# Reading the interface between a minibinder and an Aeromonas Sel1 repeat protein

The starting design is a 67-residue minibinder with three helices, modelled against a Sel1 repeat family protein from Aeromonas.

Target sequence, possibly one domain of the protein: MKQDDFNYIKSLITKAMAGDKFSQMDLAIVYHKGELTDVDLVEACYWYEKAALQGLPMAEFSIAFMLEHGLGTAKNEAQALYWYEKAAEHGVKEALFTLGVMYEEGRGCTQDLEKANIFYYKCANLNCPQAIDKLRDLGLIIEDIWVNAWLGFSSVH

Starting binder sequence: MSERERLRQLAAEQQSLREGRPLTPEEIARRAARGREQARALSEQGIDSVDHPYRMNPNAPDRYLRR

Predicted structure:
């Protein structure tokens, strides 16, 4: 158990330094959670970015989240938007909803309400409750009307 | 030396090598304290950074473990 933890971390570091994107993601999580060592969000960001540069969708989402909130790095909403868009290309639904909010509020970008709604529809198509609620609040989805006729629409109750 | 301390030392050696300088115990402690404070502040805003964006996605483990 304890010896297994040491061997696990040593192997993880070796593989991450050799460029293995899954080990880079795992190592970033270790620093982010602080389960095996102290929390170090600066180090977490480093390894998230390495994995994200190799196209790992959850690393792209994770570094975007860190940049949006200034966790272990300077807050940078424009760069967060870039990484969220990469994650969204891979269908990470949390990235889609966040992009909708960012375009709606003009964070890291010029406000674009039509683009925001496109991201909300894409997220709702992945059965994201937050996007469905947002579209309902915007009056773009009418609950209790034509549920069967919604099969080609972006959301379904 | 405890296994926890050995793991911490291994991680610190990797961090120091990567940054090209030793990280002091004070700097490591400040990073840890700040990380916990930031997680707490986000939690008060309803944003759960401790569960990670990765863990909030039910399919995230499958996706990040795939080639």
């Amino acid at each position: 158990m304890k010896q297994d933890d040491f061997n696990y971390i040593k192997s993880l570091i070796t593989k991450a330094m050799a460029g293995d994107k899954f080990s880079q993601m795992d190592l970033a999580i270790v620093y982010h959670k602080g389960e095996l060592t102290d929390v170090d969000l600066v180090e977490a960001c480093y390894w998230y970015e390495k994995a994200a540069l190799q196209g790992l969708p959850m690393a792209e989402f994770s570094i975007a989240f860190m940049l949006e909130h200034g966790l272990g790095t300077a807050k940078n909403e424009a760069q967060a938007l870039y990484w969220y868009e990469k994650a969204a290309e891979h269908g990470v639904k949390e990235a889609l909803f966040t992009l909708g909010v960012m375009y709606e509020e003009g964070r890291g970008c010029t406000q674009d309400l039509e683009k925001a709604n496109i991201f909300y529809y894409k997220c709702a198509n992945l059965n994201c409750p937050q996007a469905i609620d947002k579209l309902r609040d915007l009056g773009l989805i009418i609950e209790d009307i034509w549920v069967n006729a919604w099969l080609g629409f972006s959301s379904v109750h | 030396m405890s296994e926890r301390e050995r793991l911490r030392q291994l991680a610190a050696e990797q961090q120091s090598l990567r940054e090209g300088r030793p990280l002091t115990p004070e700097e490591i402690a400040r990073r840890a304290a700040r990380g916990r404070e930031q997680a707490r502040a986000l939690s008060e805003q309803g944003i759960d950074s401790v569960d990670h964006p990765y863990r909030m996605n039910p399919n995230a483990p499958d996706r990040y473990l795939r080639r």

The binder's first helix lies along the target's Phe6, Ile9, Ile13 and Tyr31, and forms salt bridges with Asp38 and Glu43. Its second helix runs from the target's Asp40 to the loop around Leu71. The third helix and neighbouring loops reach the target's Ile29, Met58 and Phe65.

All structures here are predicted, and every outcome rests on a computed interface score that no experiment has checked. Each variant is made from the best design so far, the incumbent, and compared with it. Mutations always belong to the binder.

## 1. Isoleucine 28 to asparagine

Changing isoleucine 28 to asparagine is inferior by the score, so the starting design stays. The isoleucine, in the second helix, only grazes the target's Asp38, yet the variant cannot be placed with confidence. Such a faint contact does not explain the result.

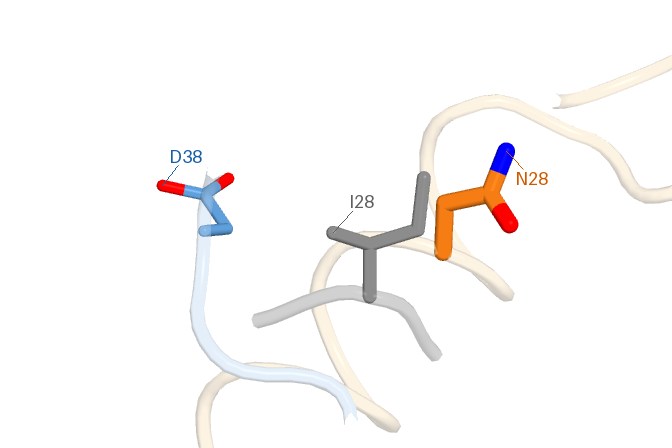
Isoleucine 28 to asparagine near target Asp38, with the old side chain gray, the new one orange and target residues blue. Throughout, dashed lines are the polar contacts of just the one model drawn; a bond that most other predictions lack is treated as absent in the text.

## 2. Proline 53 to isoleucine

The variant taking proline 53 to isoleucine is superior by the score and becomes the incumbent. In the third helix, proline skims the target's Met58 and Phe61, whereas isoleucine rests against Ser62. The binder's Gln14 also gains contacts with target Tyr31, Glu43 and Trp47, though a few contacts elsewhere lapse. Isoleucine may fill the space better, and it restores a backbone NH that could steady the helix.

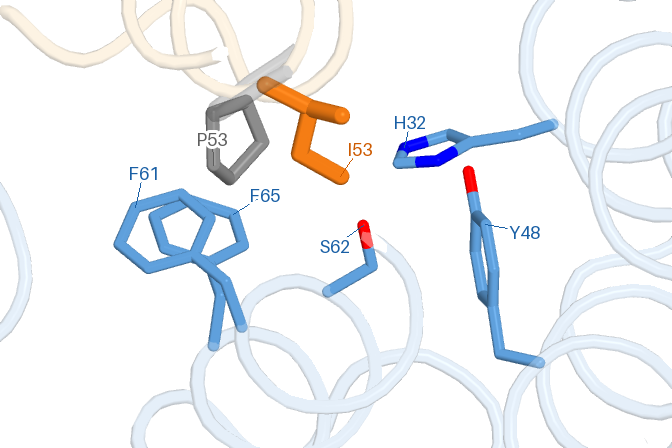
Proline 53 to isoleucine among target His32, Tyr48, Phe61, Ser62 and Phe65.

## 3. Proline 61 to leucine

Mutating proline 61 to leucine proves inferior and is not kept. This loop proline has no lasting contact, while leucine meets the target's Tyr8, Ile29 and Val30 and makes a backbone hydrogen bond to Tyr8. However, the binder's Arg67 now approaches the target's Lys2. That repulsion, or a floppier loop, may outweigh the new contacts.

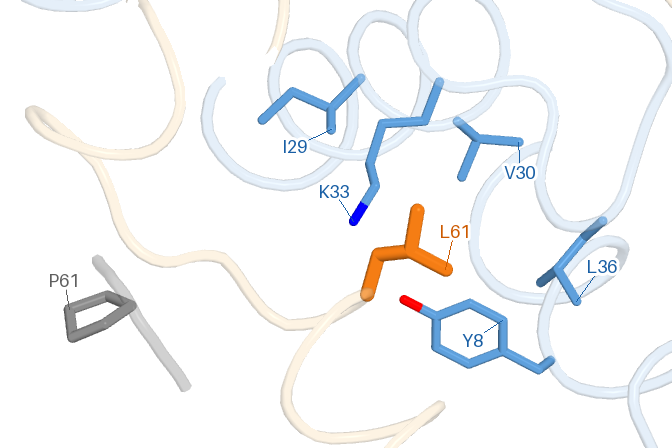
Proline 61 to leucine near target Tyr8, Ile29 and Val30, with the old binder overlaid on the new pose.

## 4. Arginine 8 to phenylalanine, arginine 36 to histidine, arginine 66 to tryptophan

Together, arginine 8 to phenylalanine, arginine 36 to histidine and arginine 66 to tryptophan score as inferior, leaving the incumbent in place. Position 8, in the first helix, gives up a salt bridge with the target's Asp38. The second helix's His36 hydrogen bonds to that aspartate, and the loop's Trp66 reaches target Ile29 and Lys33. Removing three positive charges may be costly beside an acidic target, but their effects cannot be separated.

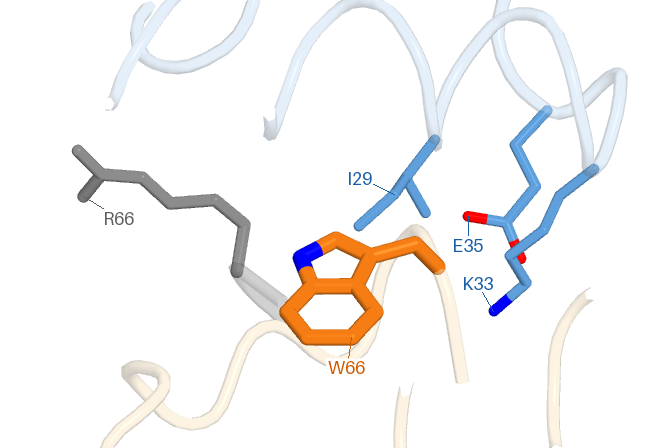
Arginine 66 to tryptophan near target Ile29, Lys33 and Glu35, with the old binder superimposed on the new pose.

## 5. Glutamine 14 to alanine

Trimming glutamine 14 to alanine gives an inferior score, and glutamine stays. From the first helix, it lies against the target's Ile13, Tyr31 and Trp47 and hydrogen bonds to Tyr31 and Glu43. Alanine retains only a faint touch on Ile13, so it probably leaves this largely hydrophobic patch underfilled.

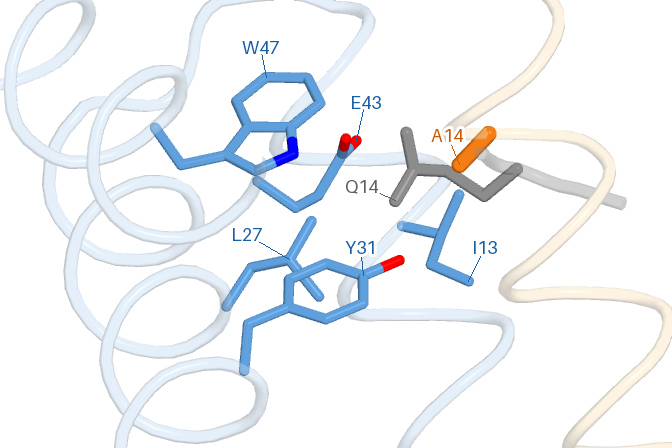
Glutamine 14 to alanine facing target Ile13, Tyr31, Glu43 and Trp47.

## 6. Glutamate 3 to lysine, arginine 4 to glutamine, leucine 10 to phenylalanine

A variant combining glutamate 3 to lysine, arginine 4 to glutamine and leucine 10 to phenylalanine is inferior and is dropped. All three sit in the first helix. The new lysine hydrogen bonds to the backbone of target Met1, but position 4 loses its salt bridge to Asp38 and hydrogen bonds to the Glu35 and Thr37 backbone. The phenylalanine keeps leucine's contacts except target Ile9. Either loss could contribute.

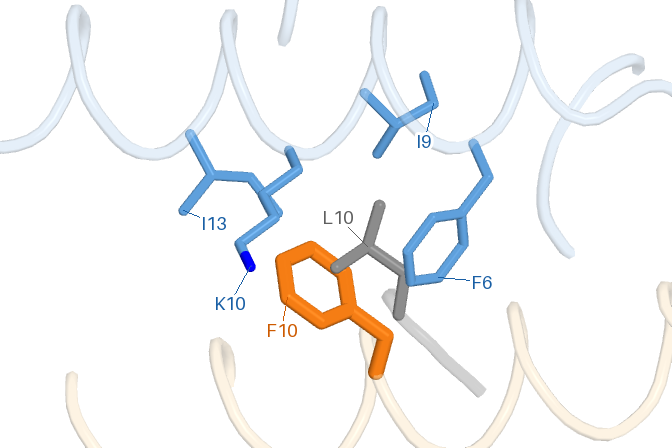
Leucine 10 to phenylalanine beside target Phe6, Ile9, Lys10 and Ile13.

## 7. Glutamate 3 to alanine

By the score, glutamate 3 to alanine is inferior, so the incumbent holds. Both side chains touch the target's Met1, which explains little. Farther along the helix, contacts with target Asp5, Ile9 and Thr37 disappear, suggesting a subtle change in how it sits.

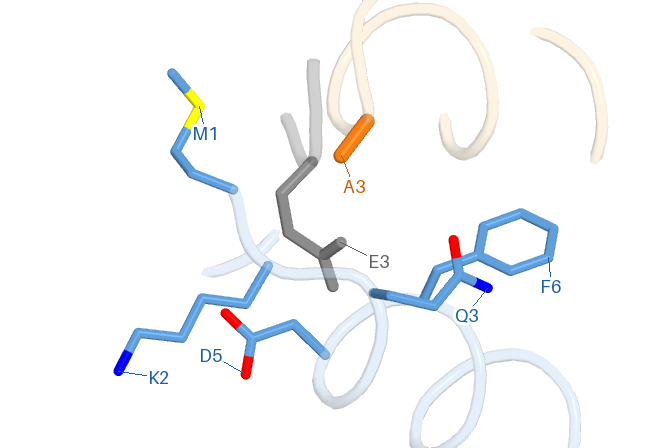
Glutamate 3 to alanine near target Met1, Gln3, Asp5 and Phe6.

## 8. Glutamine 38 to histidine

Replacing glutamine 38 with histidine is far inferior by the score and is discarded. This second-helix glutamine nestles against the target's Leu41 and Leu71 and hydrogen bonds to the backbone of Gly70 and Gly72. With histidine, the model finds no reliable placement. A rigid ring probably cannot reproduce the reach and geometry of the flexible amide.

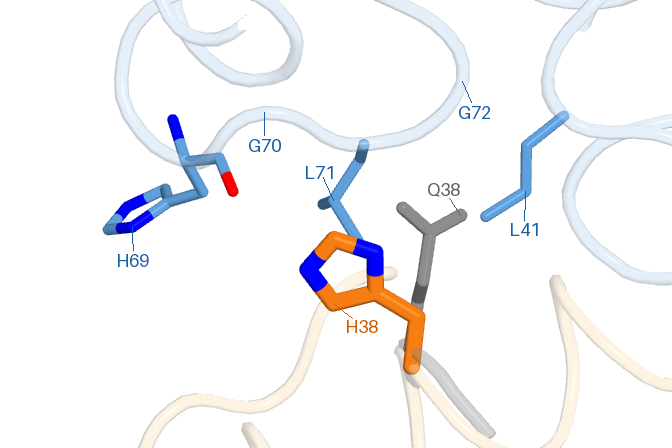
Glutamine 38 to histidine beside target Leu41, Gly70, Leu71 and Gly72.

## 9. Alanine 11 to phenylalanine

With alanine 11 changed to phenylalanine, the design is far superior by the score and takes over as incumbent. Alanine, in the first helix, reaches the target's Tyr31 and Thr37, and the ring adds Ile9, Val30 and Leu36. It appears to fill a hydrophobic pocket, more than repaying the loss of the binder's Arg8 salt bridge and one Arg4 hydrogen bond.

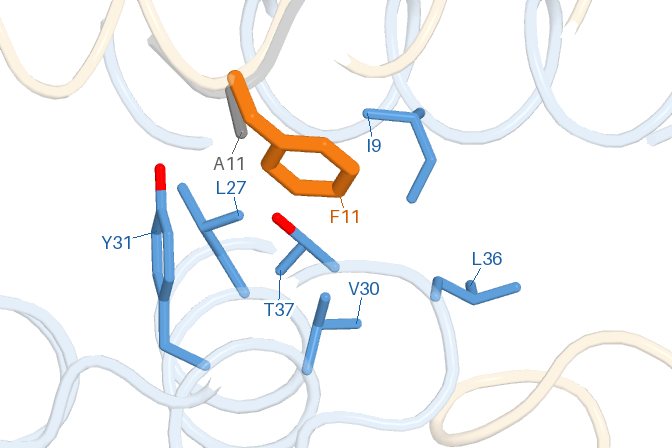
Alanine 11 to phenylalanine among target Ile9, Val30, Tyr31, Leu36 and Thr37.

## 10. Glutamine 15 to asparagine

Shortening glutamine 15 to asparagine comes out far inferior and is not adopted. From the first helix, glutamine touches the target's Tyr31 and Glu43 and hydrogen bonds to Asp40. Asparagine offers only a hydrogen bond to Tyr31. With one methylene fewer, it seems unable to reach the acidic pair.

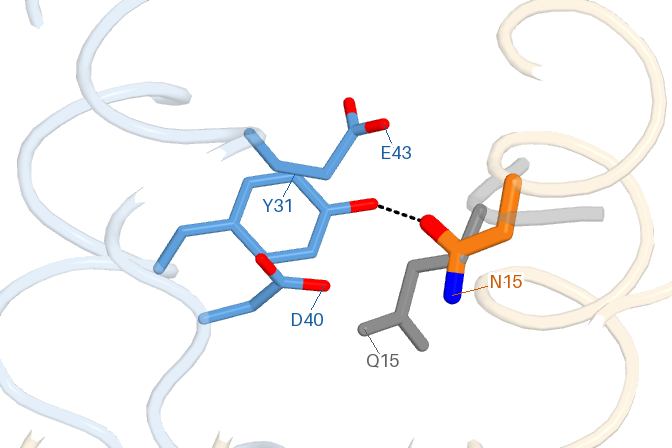
Glutamine 15 to asparagine near target Tyr31, Asp40 and Glu43.

## 11. Arginine 31 to asparagine

The mutation of arginine 31 to asparagine is far inferior by the score, and arginine remains. Its salt bridge from the second helix to the target's Asp40 gives way to glancing contacts with Val39 and Asp40. The binder shifts, loosening its Phe11 and Gln14 contacts, so the charge pair may help position the first helix too.

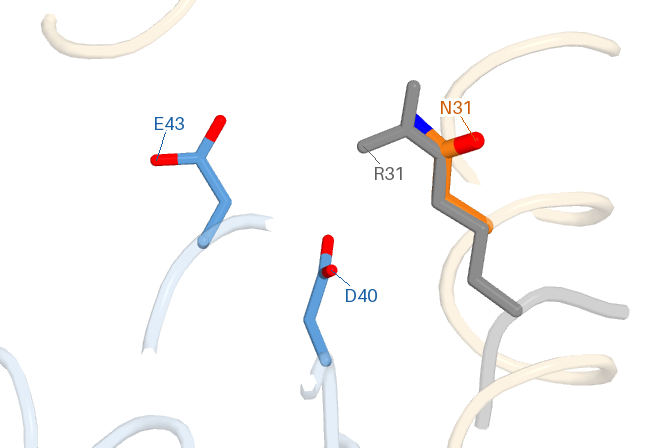
Arginine 31 to asparagine near target Asp40 and Glu43.

## 12. Aspartate 62 to isoleucine

Swapping aspartate 62 to isoleucine yields an inferior variant, which is set aside. The loop aspartate has no consistent partner, and isoleucine merely brushes the target's Asp26. A hydrophobic group gains little beside a carboxylate, but the contacts give no clear cause for the decline.

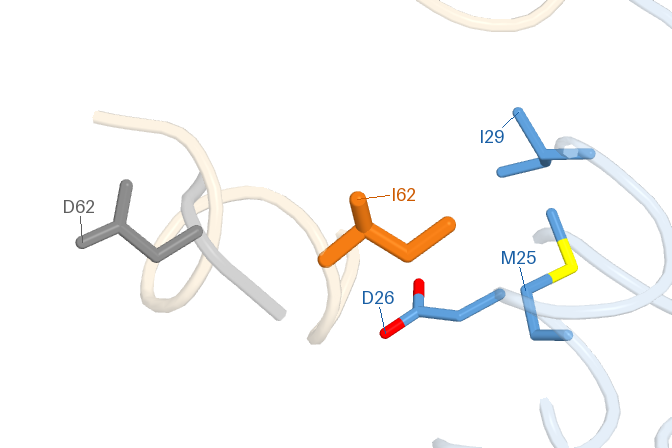
Aspartate 62 to isoleucine near target Met25, Asp26 and Ile29, with the old binder overlaid on the new pose.

## 13. Phenylalanine 11 to leucine

The score rates phenylalanine 11 to leucine as far inferior, so the ring stays. Leucine still meets the target's Ile9, Tyr31 and Thr37 but misses Val30 and Leu36. The polar contacts of the binder's Arg4 and Arg8 return without rescuing it. Taken with alanine, this suggests that the pocket needs a larger, flatter side chain.

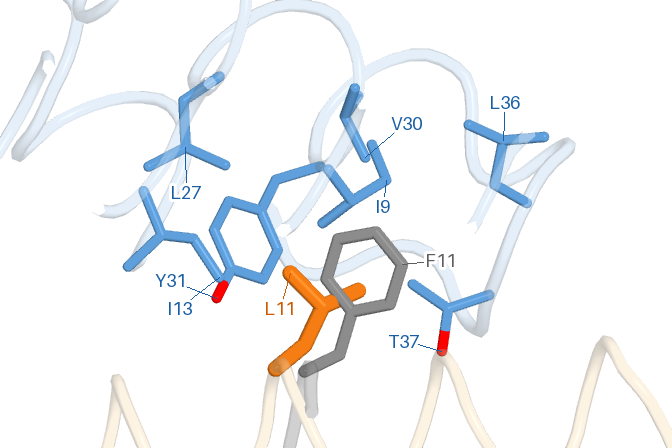
Phenylalanine 11 to leucine among target Ile9, Val30, Tyr31, Leu36 and Thr37.

## 14. Leucine 17 to lysine, isoleucine 53 to tyrosine, arginine 66 to phenylalanine

Making leucine 17 to lysine, isoleucine 53 to tyrosine and arginine 66 to phenylalanine at once is far inferior, and none is retained. In the first helix, position 17 nearly loses the target's Met17. Position 53, whose isoleucine now rests on target Ile29, loses steady contact, as does position 66, which had touched Tyr8. Charge beside a methionine and poorly fitting rings are plausible causes, though none is isolated.

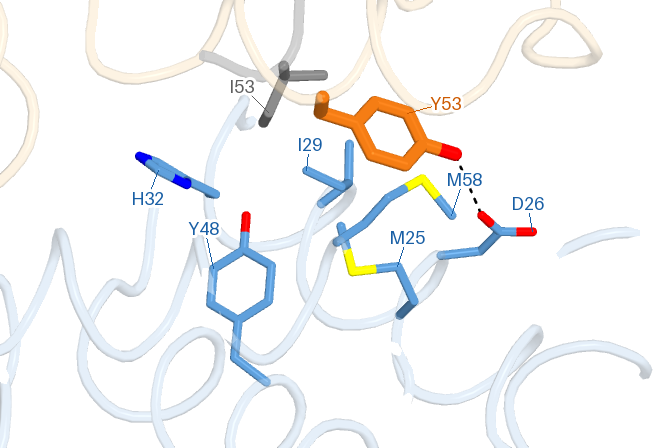
Isoleucine 53 to tyrosine near target Ile29, His32, Tyr48 and Met58.

## 15. Leucine 7 to isoleucine, isoleucine 47 to methionine, arginine 55 to leucine

The set of leucine 7 to isoleucine, isoleucine 47 to methionine and arginine 55 to leucine is inferior by the score, so the incumbent continues. First-helix position 7 loses the target's Ile9, loop position 47 trades Phe65 for His69, and third-helix position 55 loses a faint contact with Glu94. Shape may matter even in swaps between hydrophobic residues, but the blame cannot be assigned.

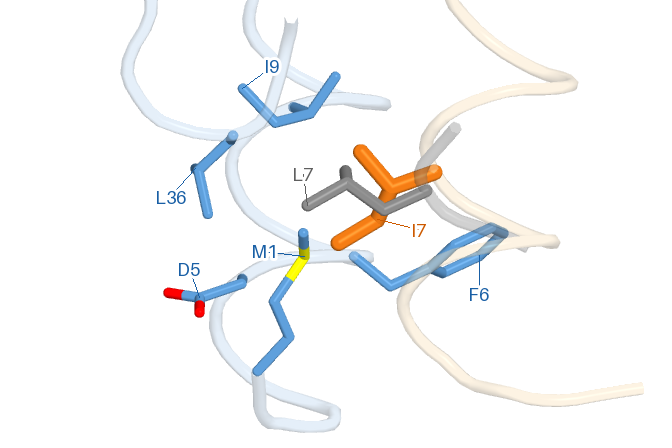
Leucine 7 to isoleucine beside target Met1, Asp5, Phe6 and Ile9.

## 16. Arginine 63 to lysine

Exchanging arginine 63 to lysine is about level by the score, and the incumbent keeps its place. Arginine skirts the target's Tyr8, and lysine skirts Met1 and Asp5. The charge is conserved, and neither residue appears to contribute much from this loop.

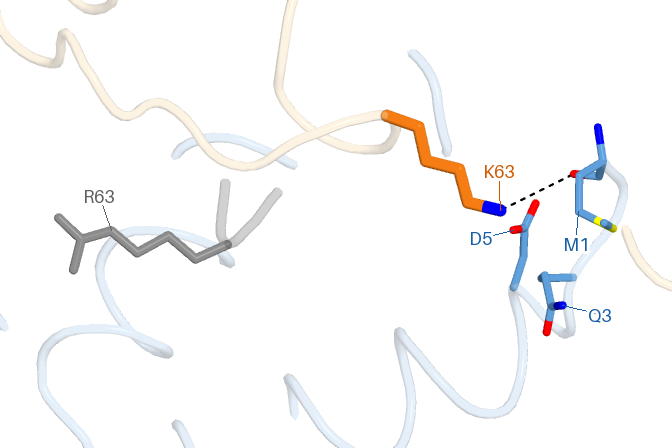
Arginine 63 to lysine near target Met1, Gln3 and Asp5, with the old binder superimposed on the new pose.

## 17. Arginine 31 to aspartate

Converting arginine 31 to aspartate is far inferior and is rejected. The salt bridge to the target's Asp40 vanishes, aspartate finds no stable partner, and the binder shifts. Its Arg34 pairs with Asp40 instead, without recovering the score. Since neutral asparagine also fares badly, losing the long positive side chain is a likelier common cause than repulsion alone.

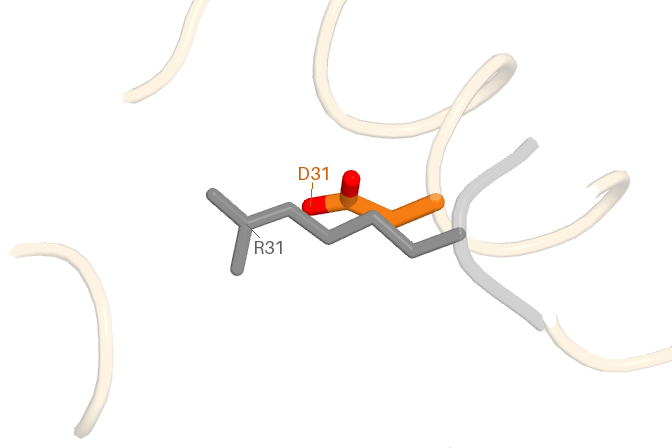
Arginine 31 to aspartate, with the old binder overlaid on the new pose and no target residue near enough to draw.

## 18. Glutamine 14 to leucine, alanine 39 to isoleucine, tyrosine 54 to leucine

Combined, glutamine 14 to leucine, alanine 39 to isoleucine and tyrosine 54 to leucine are superior by the score, and all are carried forward. Position 14 gives up its hydrogen bonds but keeps the target's Ile13, Tyr31 and Trp47 and adds Met17. In the second helix, position 39 goes from grazing target Leu71 to lying against Val39 and Leu41. In the third, position 54 trades target Lys33 for Ile29.

The binder's Arg31 gains a salt bridge to Glu43, while its Gln15 lets go of Tyr31 and Asp40. Added hydrophobic contact probably helps, though no single mutation can be credited.

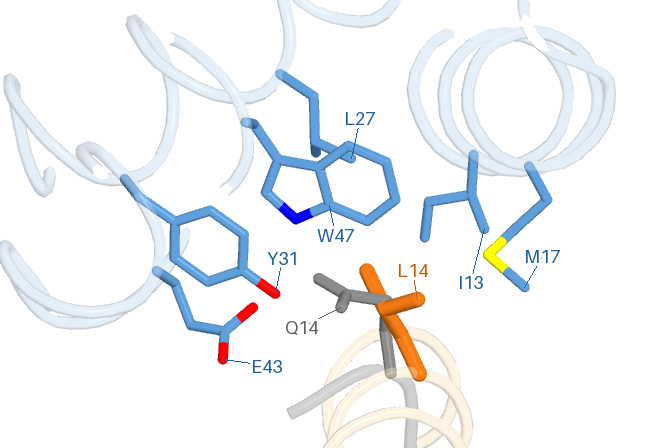
Glutamine 14 to leucine among target Ile13, Met17, Tyr31, Glu43 and Trp47.

## What the predictions favor

The best design overall is the variant just described, with Phe11, Leu14, Ile39, Ile53 and Leu54 replacing the starting residues. It is far superior to the start by the score, and its interface is predicted with confidence.

Final binder sequence: MSERERLRQLFAELQSLREGRPLTPEEIARRAARGREQIRALSEQGIDSVDHILRMNPNAPDRYLRR

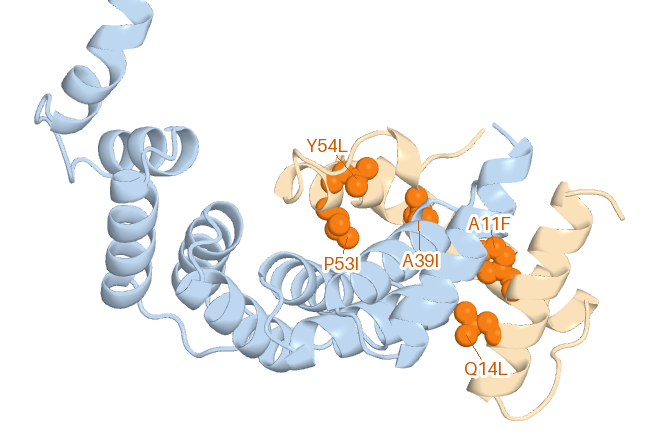
The whole final complex, with the target pale blue, the binder pale orange and side chains that differ from the start as orange spheres.

The predictions favor a first helix that fills the target's hydrophobic surface. Binder position 11 does best with an aromatic ring against target Ile9, Val30 and Tyr31. Position 14 needs more bulk than alanine beside target Ile13 and Trp47, and leucine is compatible there. The binder's Leu7 and Leu10 extend that surface to target Phe6.

The favored polar anchors have long side chains: arginine at binder position 31 for target Asp40 and Glu43, glutamine at 15 near that pair, and glutamine at 38 for the Gly70 and Gly72 backbone. Isoleucine suits binder position 53, while aliphatic residues at 39 and 54 have support only in combination.

The predictions argue against shrinking position 11, shortening the polar anchors, removing the positive charge at 31 or putting histidine at 38. They also discourage asparagine at 28, alanine at 3 and new hydrophobic side chains in the binder's C-terminal loop, where extra contacts do not bring a better score.